Engineer: The target is an NlpE-like protein from Sphingomonadales, possibly just one domain of it, and the binder is a 68-residue minibinder.

Target: MRRAAILLGALAAASCGGAGGPAPRPLATNVSAARPLAELPQQDLQQGQCGMALWQRTEPARRIAFVLDEPATIRIVDDGKVIVLARTASEGDPVVRHAPVQRFAGAGHSVTIDVRMEQREGLTAGAIIPEGTLTSQSARGSVVLPVFGLIGCR

Starting design: MERSKKAIKLLKELFEGLVDFKTFEEAVKDLVAQVKDKKERKRFLQVLLNAVAVGNEKIFIEYLKRKQ

Co-folded model of the target and the binder:
Amino acid sequence: MRRAAILLGALAAASCGGAGGPAPRPLATNVSAARPLAELPQQDLQQGQCGMALWQRTEPARRIAFVLDEPATIRIVDDGKVIVLARTASEGDPVVRHAPVQRFAGAGHSVTIDVRMEQREGLTAGAIIPEGTLTSQSARGSVVLPVFGLIGCR
Amino acid sequence: MERSKKAIKLLKELFEGLVDFKTFEEAVKDLVAQVKDKKERKRFLQVLLNAVAVGNEKIFIEYLKRKQ
């Protein structure tokens, strides 16, 4: 009985015919893939540049964005590739050459960062970013990511 | 001193997500405070933040080797 039932069970599964009925469209095709942004590979600073690095508040935290003061750009990962977006606007008083609000666009993406920056005593070539947000907008949808970070200079 | 080993360990732990950024910040502050020369503190922190920002610990390791 058991050996025959297992073999017949396999044959019965192979012969299962589908009942006719309209299949609903899969919602996955129009649901935003609200995945966290992927981790950036190693970046670089040239002499005299200041870069802002932002980590998404995940466990573990993931460095998802790198902002240069000059050329004024942001780097993020999209679909496994690093893309570079040019800055289109900035707001607020800069700290270490970075405004607290910056907007970027290009390649079908827009990104807004809105961060709080603090300089520690005696630190003139860097800053800490204890909190902020990164908003990423594309054809895949919009996500708002809580971030923290720092500014480092070469 | 053992400052360099502690800083390298904290840098690696931050990249591996074993510490939150606030814990890392406080530990770096304590390490920097142990550097008596005020100009050297600024340089130490600048090189550390550069290495963390780009994700390249070699920058900081090379700096520490030159100080030994």
């Amino acid at each position: 009985m058991r050996r025959a039932a297992i073999l017949l069970g396999a044959l019965a599964a192979a012969s299962c015919g589908g009942a006719g009925g309209p299949a609903p469209r899969p919602l996955a095709t129009n649901v935003s893939a609200a995945r966290p942004l992927a981790e950036l590979p190693q970046q670089d600073l040239q002499q005299g540049q200041c870069g802002m690095a932002l980590w998404q508040r995940t466990e573990p935290a993931r460095r998802i964005a790198f902002v240069l003061d000059e050329p004024a750009t942001i780097r993020i990962v999209d679909d496994g590739k690093v893309i570079v977006l040019a800055r289109t606007a900035s707001e607020g008083d800069p700290v270490v050459r970075h405004a607290p609000v910056q907007r970027f666009a290009g390649a079908g993406h827009s990104v807004t960062i809105d961060v709080r920056m603090e300089q520690r005593e005696g630190l003139t070539a860097g800053a800490i970013i204890p909190e902020g947000t990164l908003t990423s907008q594309s054809a895949r949808g919009s996500v708002v990511l809580p971030v923290f970070g720092l500014i480092g200079c070469r | 001193m053992e400052r360099s080993k502690k800083a390298i360990k904290l840098l690696k732990e931050l990249f591996e997500g074993l510490v939150d950024f606030k814990t890392f910040e406080e530990a770096v502050k304590d390490l920097v405070a142990q550097v008596k020369d005020k100009k050297e503190r600024k340089r130490f922190l600048q090189v550390l933040l550069n290495a963390v920002a780009v994700g390249n610990e070699k920058i900081f390791i090379e700096y520490l080797k030159r100080k030994q």

How does the binder sit?

Analyst: Its third helix runs from Lys42, against the target's Gly122 loop, past Val52, on target Trp55 and Leu150, to Val54, which makes a backbone hydrogen bond with target Gln43. From the second helix, Phe21 rests on target Ile128 and Phe148, and Glu25 forms a salt bridge with target Arg120. All structures and binding changes here are computed, not measured.

Engineer: The binder's Asn50 touches target Cys153, and its Val54 lies against target Gln43, Asp44, Leu45, Arg63 and Phe66. Do Asn50 to Gln and Val54 to Thr make a better binder?

Analyst: Yes, the predictions say so, and this candidate becomes the parent for further replacements. Gln50 reaches target Arg154, while Thr54 keeps the Gln43 backbone bond but drops the one to Arg63. Longer reach or a more polar edge may help.

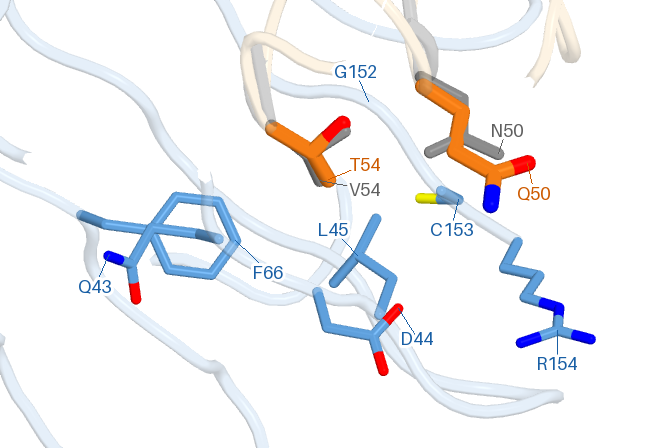
Val54 to Thr and Asn50 to Gln near target Gln43, Asp44 and Arg154, with old side chains gray, new ones orange and target residues blue. The close-ups each come from a single predicted structure, whose polar contacts are dashed; the text follows the consensus of the predictions, so the two can differ.

Engineer: Consider Gln50 to Arg, Ala53 to Asn, Thr54 to Ser and Asn56 to Ser. Besides those Gln50 and Thr54 contacts, binder Ala53 grazes target Gly51 and Gly152, and Asn56 touches target Gln42. How does affinity compare with the parent's?

Analyst: It is predicted to fall far short, with no reliable placement. Arg50 might repel target Arg154, or Asn53 might not fit.

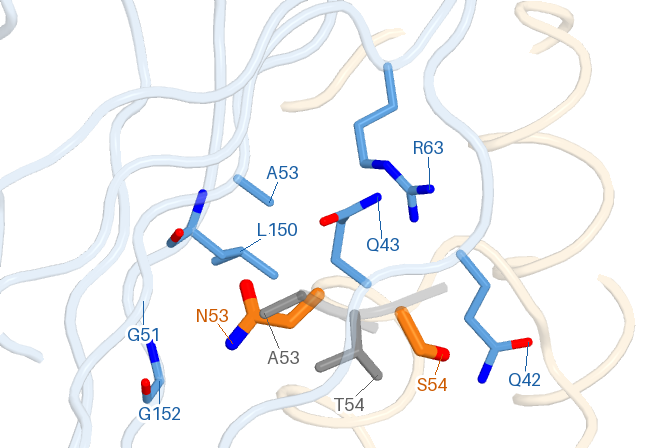
Ala53 to Asn and Thr54 to Ser near target Gln43, Gly51 and Gly152.

Engineer: Leu14, in the first helix, has no steady contact, and Val52 sits on target Trp55 and Leu150. Is the binder stronger or weaker with Leu14 to Phe and Val52 to Leu?

Analyst: Stronger in the model, so both are kept. Phe14 takes over Trp55 while Leu52 stays on Leu150. Together they may cover this hydrophobic patch better.

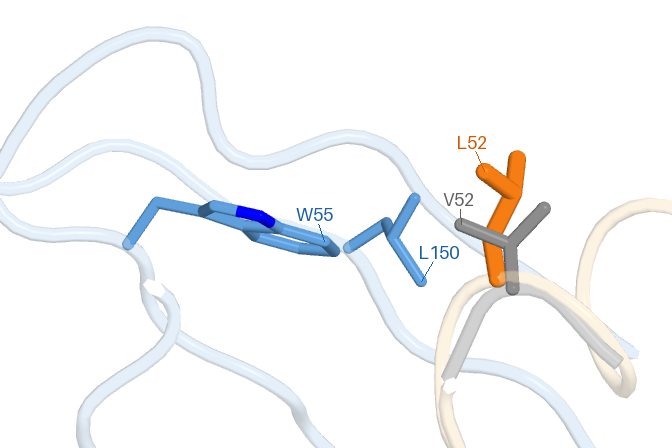
Val52 to Leu beside target Trp55 and Leu150.

Engineer: Leu49 lies on target Gly126 and Leu150, Gln50 on Arg154, Thr54 on Gln43, and Gly55 just reaches Gln42 and Arg63. What affinity change is expected from Leu49 to Ala, Gln50 to Arg, Thr54 to Val and Gly55 to Glu?

Analyst: A large predicted decrease, and the binding position becomes uncertain. Arg50 is again suspect, though losing glycine could also strain the binder's loop.

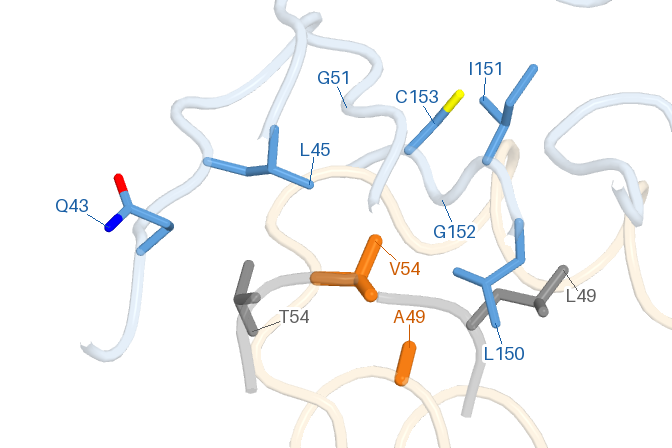
Thr54 to Val and Leu49 to Ala, overlaid on the parent's pose, near target Gln43 and Leu150.

Engineer: Lys42 meets target Gly122, and Asn56 meets target Gln42. Do Lys42 to Leu and Asn56 to Leu sacrifice binding strength?

Analyst: Yes, much of it by prediction, and no dependable pose emerges. Leucine may suit these polar edges poorly.

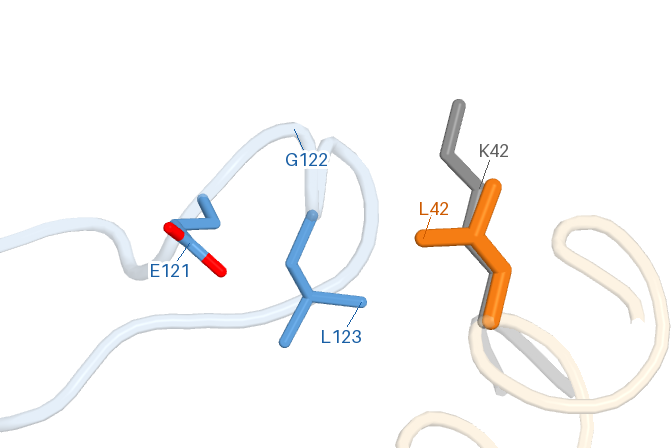
Lys42 to Leu, overlaid on the parent's pose, beside target Glu121, Gly122 and Leu123.

Engineer: Phe14 rests on target Trp55, and binder Ala53 sits lightly by target Gly51 and Gly152. With Phe14 to Tyr and Ala53 to Ser, does the candidate bind less well?

Analyst: Yes, less well in the model. Tyr14 moves to target Phe148, and Ser53 gains no firm contact. Either hydroxyl may be costly to bury.

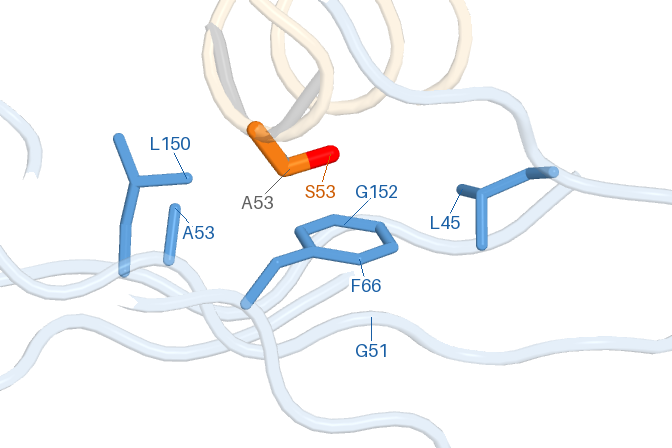
Ala53 to Ser among target Leu45, Gly51, Phe66 and Gly152.

Engineer: Gln46 touches target Ala125, Leu52 touches Leu150, and Asn56 touches Gln42. Do Gln46 to Ala, Leu52 to Val and Asn56 to Arg improve the binder?

Analyst: No, it is predicted to be worse, although Arg56 hydrogen-bonds to target Gln42 and Gln43 and pairs with Asp44. Val52 regains Trp55, but Ala46 hardly reaches Ala125. The smaller side chains may cost more than the new bonds repay.

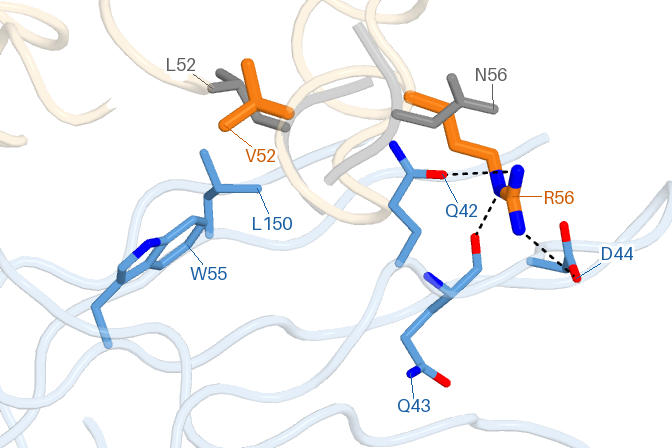
Leu52 to Val and Asn56 to Arg near target Gln42, Asp44, Trp55 and Leu150.

Engineer: Phe14 covers target Trp55, Phe21 covers Ile128 and Phe148, and Lys42 meets Gly122. How do Phe14 to Ile, Phe21 to Tyr and Lys42 to Ser compare with the parent?

Analyst: Computed affinity falls short. Tyr21 adds target Pro130 and Ser42 bonds to Gly122's backbone, but Ile14 loses Trp55, which may be the cost.

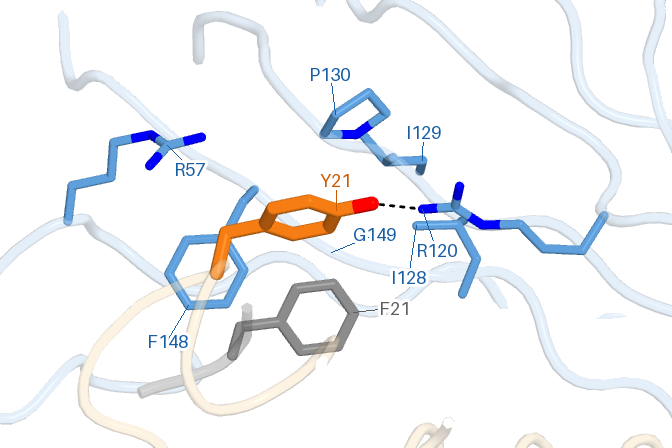
Phe21 to Tyr near target Ile128, Pro130 and Phe148.

Engineer: Leu49 and Leu52 both lean on target Leu150. Stronger or weaker with Leu49 to His and Leu52 to Arg?

Analyst: Far weaker by prediction, without a trustworthy pose. A charge at 52 probably suits that hydrophobic patch badly.

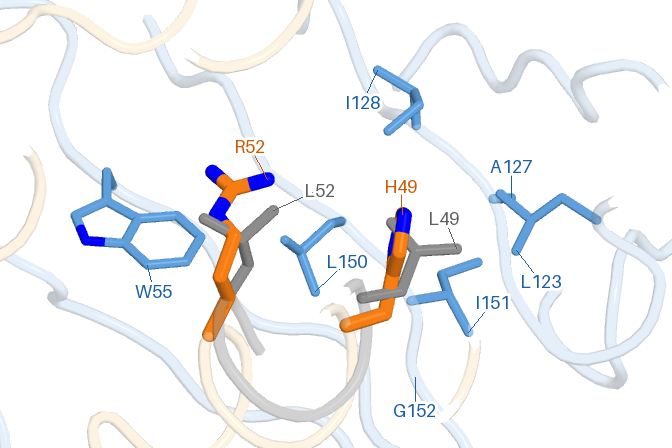
Leu49 to His and Leu52 to Arg near target Trp55, Leu123 and Leu150.

Engineer: For the same two leucines, what is expected from Leu49 to Met and Leu52 to His?

Analyst: A large decrease in modelled affinity. Both still touch target Leu150, but the binder shifts, taking Phe14 off Trp55 and Phe21 off Phe148. His52 now touches Trp55 and may displace Phe14.

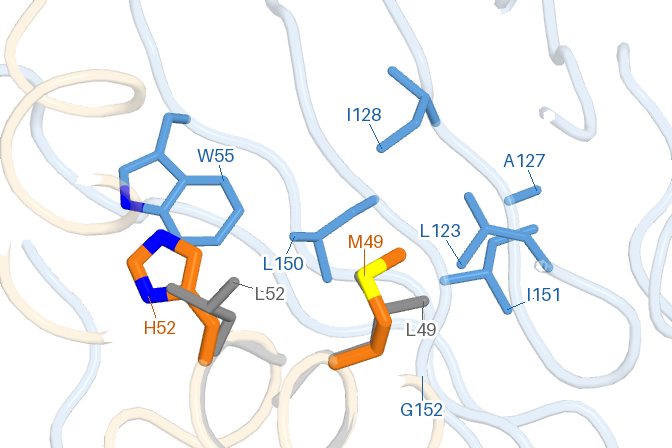
Leu49 to Met and Leu52 to His near target Trp55, Leu123 and Leu150.

Engineer: Take those leucines again, plus Gln46 on target Ala125. Do Gln46 to Phe, Leu49 to Tyr and Leu52 to Glu sacrifice strength?

Analyst: Yes, the predicted loss is large, and the binder finds no convincing position. Burying Glu52 is a plausible cause, as is crowding by the rings.

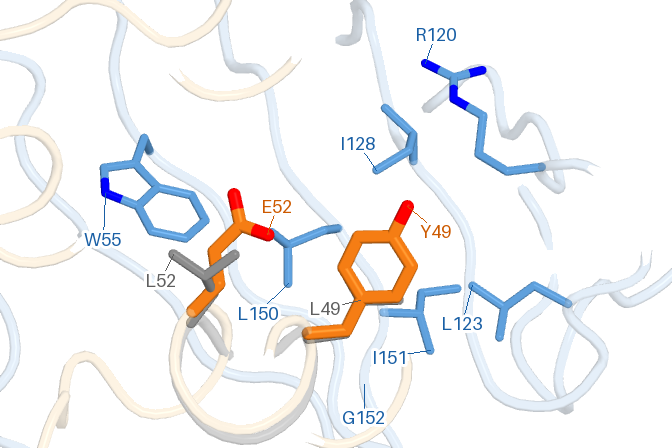
Leu49 to Tyr and Leu52 to Glu, overlaid on the parent's pose, near target Trp55, Ile128 and Leu150.

Engineer: Ser4 and Lys12 have no steady contacts, Gln46 touches target Ala125, and Leu49 touches Gly126 and Leu150. Do Ser4 to Pro, Lys12 to Arg, Gln46 to Asn and Leu49 to Ala leave it binding less well?

Analyst: No, it is predicted to bind better, and all four carry forward. Asn46 hydrogen-bonds to target Thr124 and the backbone of Thr124 and Ala125. Ala49 makes only light contact, and positions 4 and 12 remain off the interface. The shorter side chains may let the target loop settle closer. Ala49 also appeared in a losing candidate, so context matters.

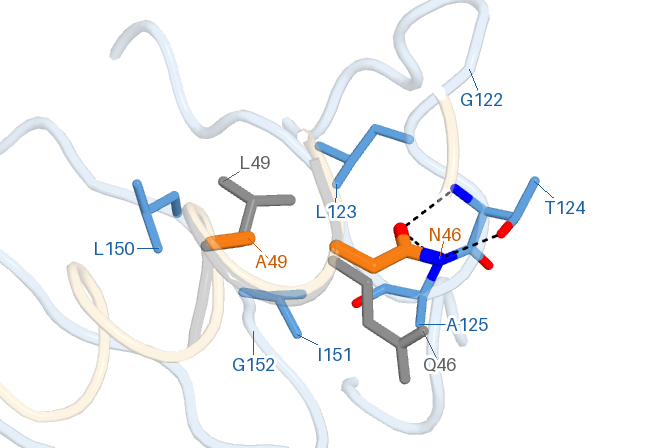
Leu49 to Ala and Gln46 to Asn near target Thr124, Ala125 and Leu150.

Engineer: Phe21 rests on target Ile128 and Phe148, binder Leu45 on Gly122 and Leu123, and Ala49 grazes Leu150. Do Phe21 to Val, Leu45 to Thr and Ala49 to Tyr make a better binder?

Analyst: No, a far worse one in the model. Val21 loses Ile128, and Thr45 loses Gly122. Tyr49 presses against Leu123, Ile128 and Leu150, perhaps pushing the loop away, since Asn46 loses its bond to Thr124's backbone.

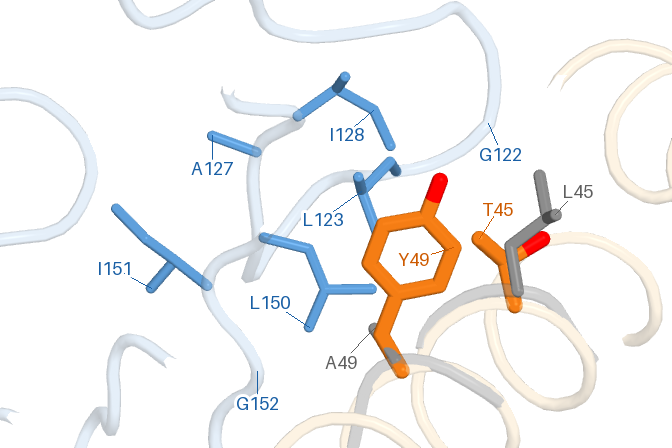
Ala49 to Tyr and Leu45 to Thr near target Leu123, Ile128 and Leu150.

Engineer: The binder's Arg3, Phe15 and Arg43 make no steady contact. How do Arg3 to Val, Phe15 to Met and Arg43 to Glu compare with the parent?

Analyst: The candidate outperforms it in predicted affinity and becomes the parent. None of the new residues touches the target steadily, so contacts don't explain the gain.

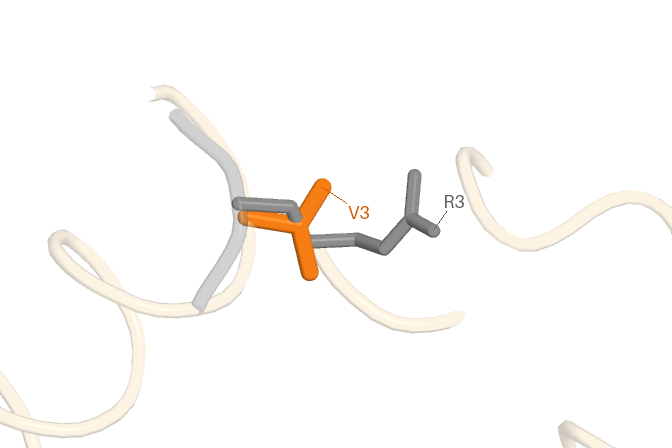
Arg3 to Val, with no target residue close enough to draw.

Engineer: Phe21 covers target Ile128 and Phe148, Glu25 pairs with Arg120, Asn46 bonds to Thr124, and Ala49 grazes Leu150. Stronger or weaker with Phe21 to Met, Glu25 to Tyr, Asn46 to Gln and Ala49 to Glu?

Analyst: Neither, about on par by prediction, so the parent stays. The salt bridge and Asn46's bonds disappear. Possibly compensating, Met21 spreads to target Pro130, Tyr25 lies on Thr124 and Ile128, and Glu49 bonds to the backbone of Ala125 and Gly126.

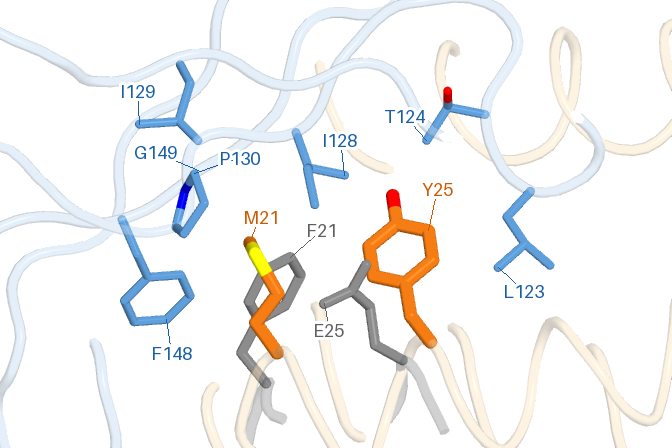
Phe21 to Met and Glu25 to Tyr near target Thr124, Ile128 and Phe148.

Engineer: Phe14 now spans target Trp55 and Phe148, Glu25 and Asn46 hold Arg120 and Thr124, and binder Ala53 skims Gly152. What is expected from Phe14 to Ile, Glu25 to Met, Asn46 to Ser and Ala53 to Leu?

Analyst: A large drop in computed affinity. Ile14 and Ser46 scarcely reach the target, and Met25 trades the salt bridge for Leu123. Leu53 presses on the target's Leu150 to Gly152 strand, where room is probably scarce.

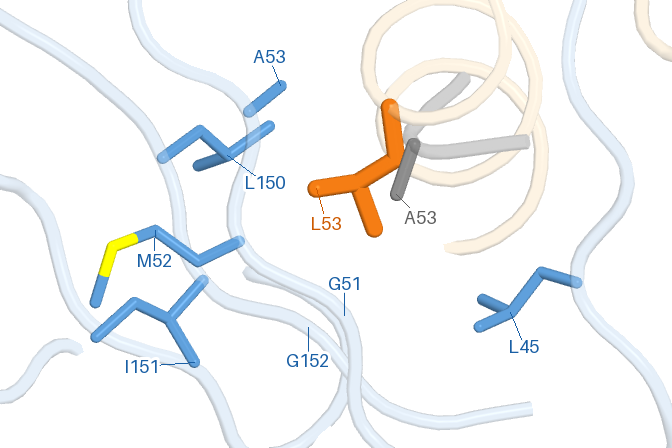
Ala53 to Leu near target Met52, Leu150, Ile151 and Gly152.

Engineer: Glu25 pairs with target Arg120, Asn46 bonds to Thr124, and Asn56 touches Gln42. Do Glu25 to Arg, Asn46 to Leu and Asn56 to Asp sacrifice strength?

Analyst: Yes, a great deal in the model. Asp56 bonds to Gln42, but Arg25 and Leu46 merely touch Leu123 and Ala125. Losing both polar anchors with little in return likely hurts.

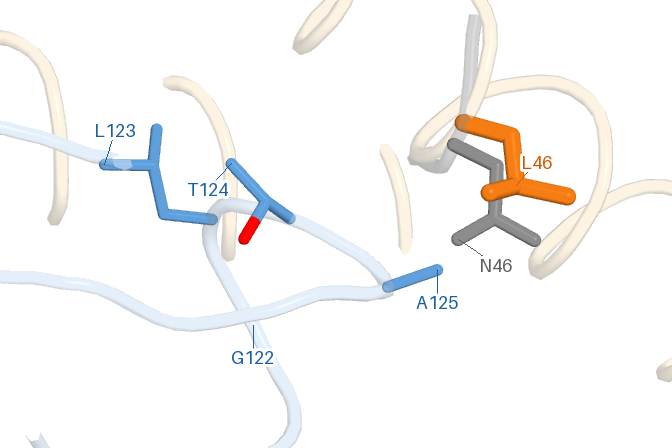
Asn46 to Leu beside target Leu123, Thr124 and Ala125.

Engineer: Gly17 brushes target Pro60, Phe21 covers Ile128 and Phe148, and Glu25 pairs with Arg120. With Gly17 to Ala, Phe21 to His and Glu25 to Arg, does it bind less well?

Analyst: Yes, far less well by prediction. Ala17 has no steady contact, His21 loses Ile128, and Arg25 sits near Arg120, probably turning attraction into repulsion.

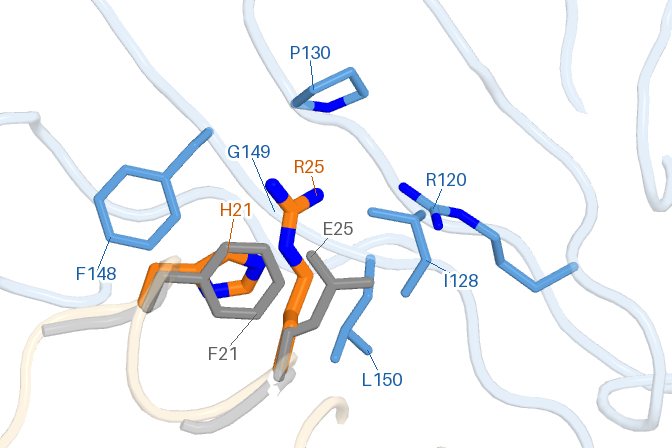
Phe21 to His and Glu25 to Arg near target Arg120, Ile128 and Phe148.

Engineer: Phe14 lies on target Trp55 and Phe148, and binder Leu45 on Gly122 and Leu123. Do Phe14 to Trp and Leu45 to Trp make a better binder?

Analyst: No, a worse one, the model suggests. Both keep their partners and Trp45 adds target Ile128, so the contacts offer no clear explanation.

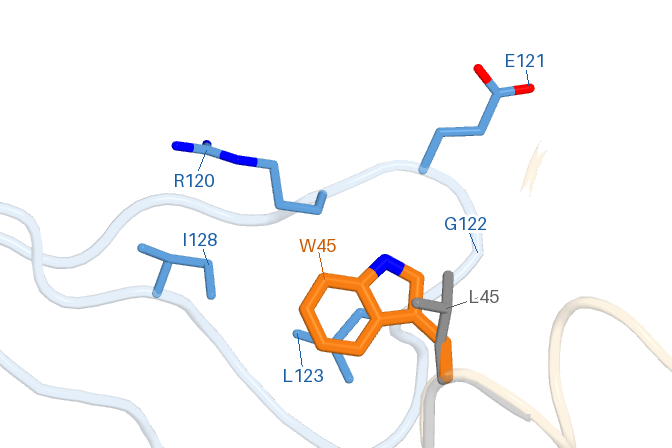
Leu45 to Trp near target Gly122, Leu123 and Ile128.

Engineer: Which design comes out best?

Analyst: The one that added Val3, Met15 and Glu43. It is predicted to bind far better than the start, with a confidently modelled interface.

Final design: MEVPKKAIKLLREFMEGLVDFKTFEEAVKDLVAQVKDKKERKEFLNVLAQALATGNEKIFIEYLKRKQ

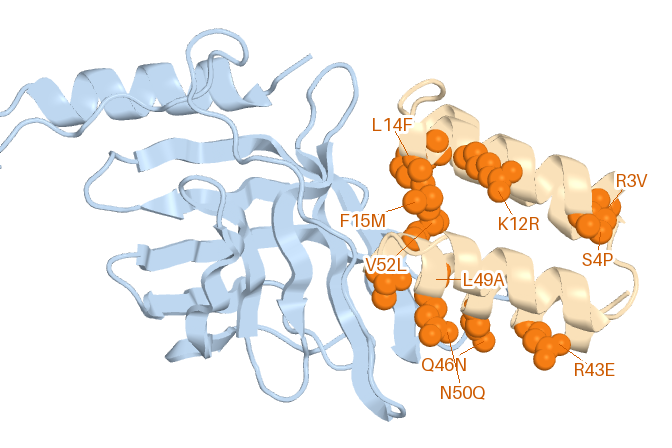
The final complex, with the target pale blue, the binder pale orange and side chains that differ from the start as orange spheres.

Engineer: What does this target want from a binder?

Analyst: The predictions favor hydrophobic cover for the target's Trp55, Ile128, Phe148 and Leu150, supplied by Phe14, Phe21 and Leu52. Along the target's Arg120 to Ala125 loop, they favor Glu25 for the salt bridge, Lys42 and Leu45 for packing, and Asn46 for hydrogen bonds, with a small Ala49 alongside. An alternative with Met21, Tyr25, Gln46 and Glu49 does about as well. The far end suits a small Ala53 and polar Gln50, Thr54 and Asn56.

They argue against polar or charged residues at 52, arginine at 25 or 50, tyrosine at 49, and anything larger than alanine at 53. Replacements always came in groups, so each of these preferences is an inference.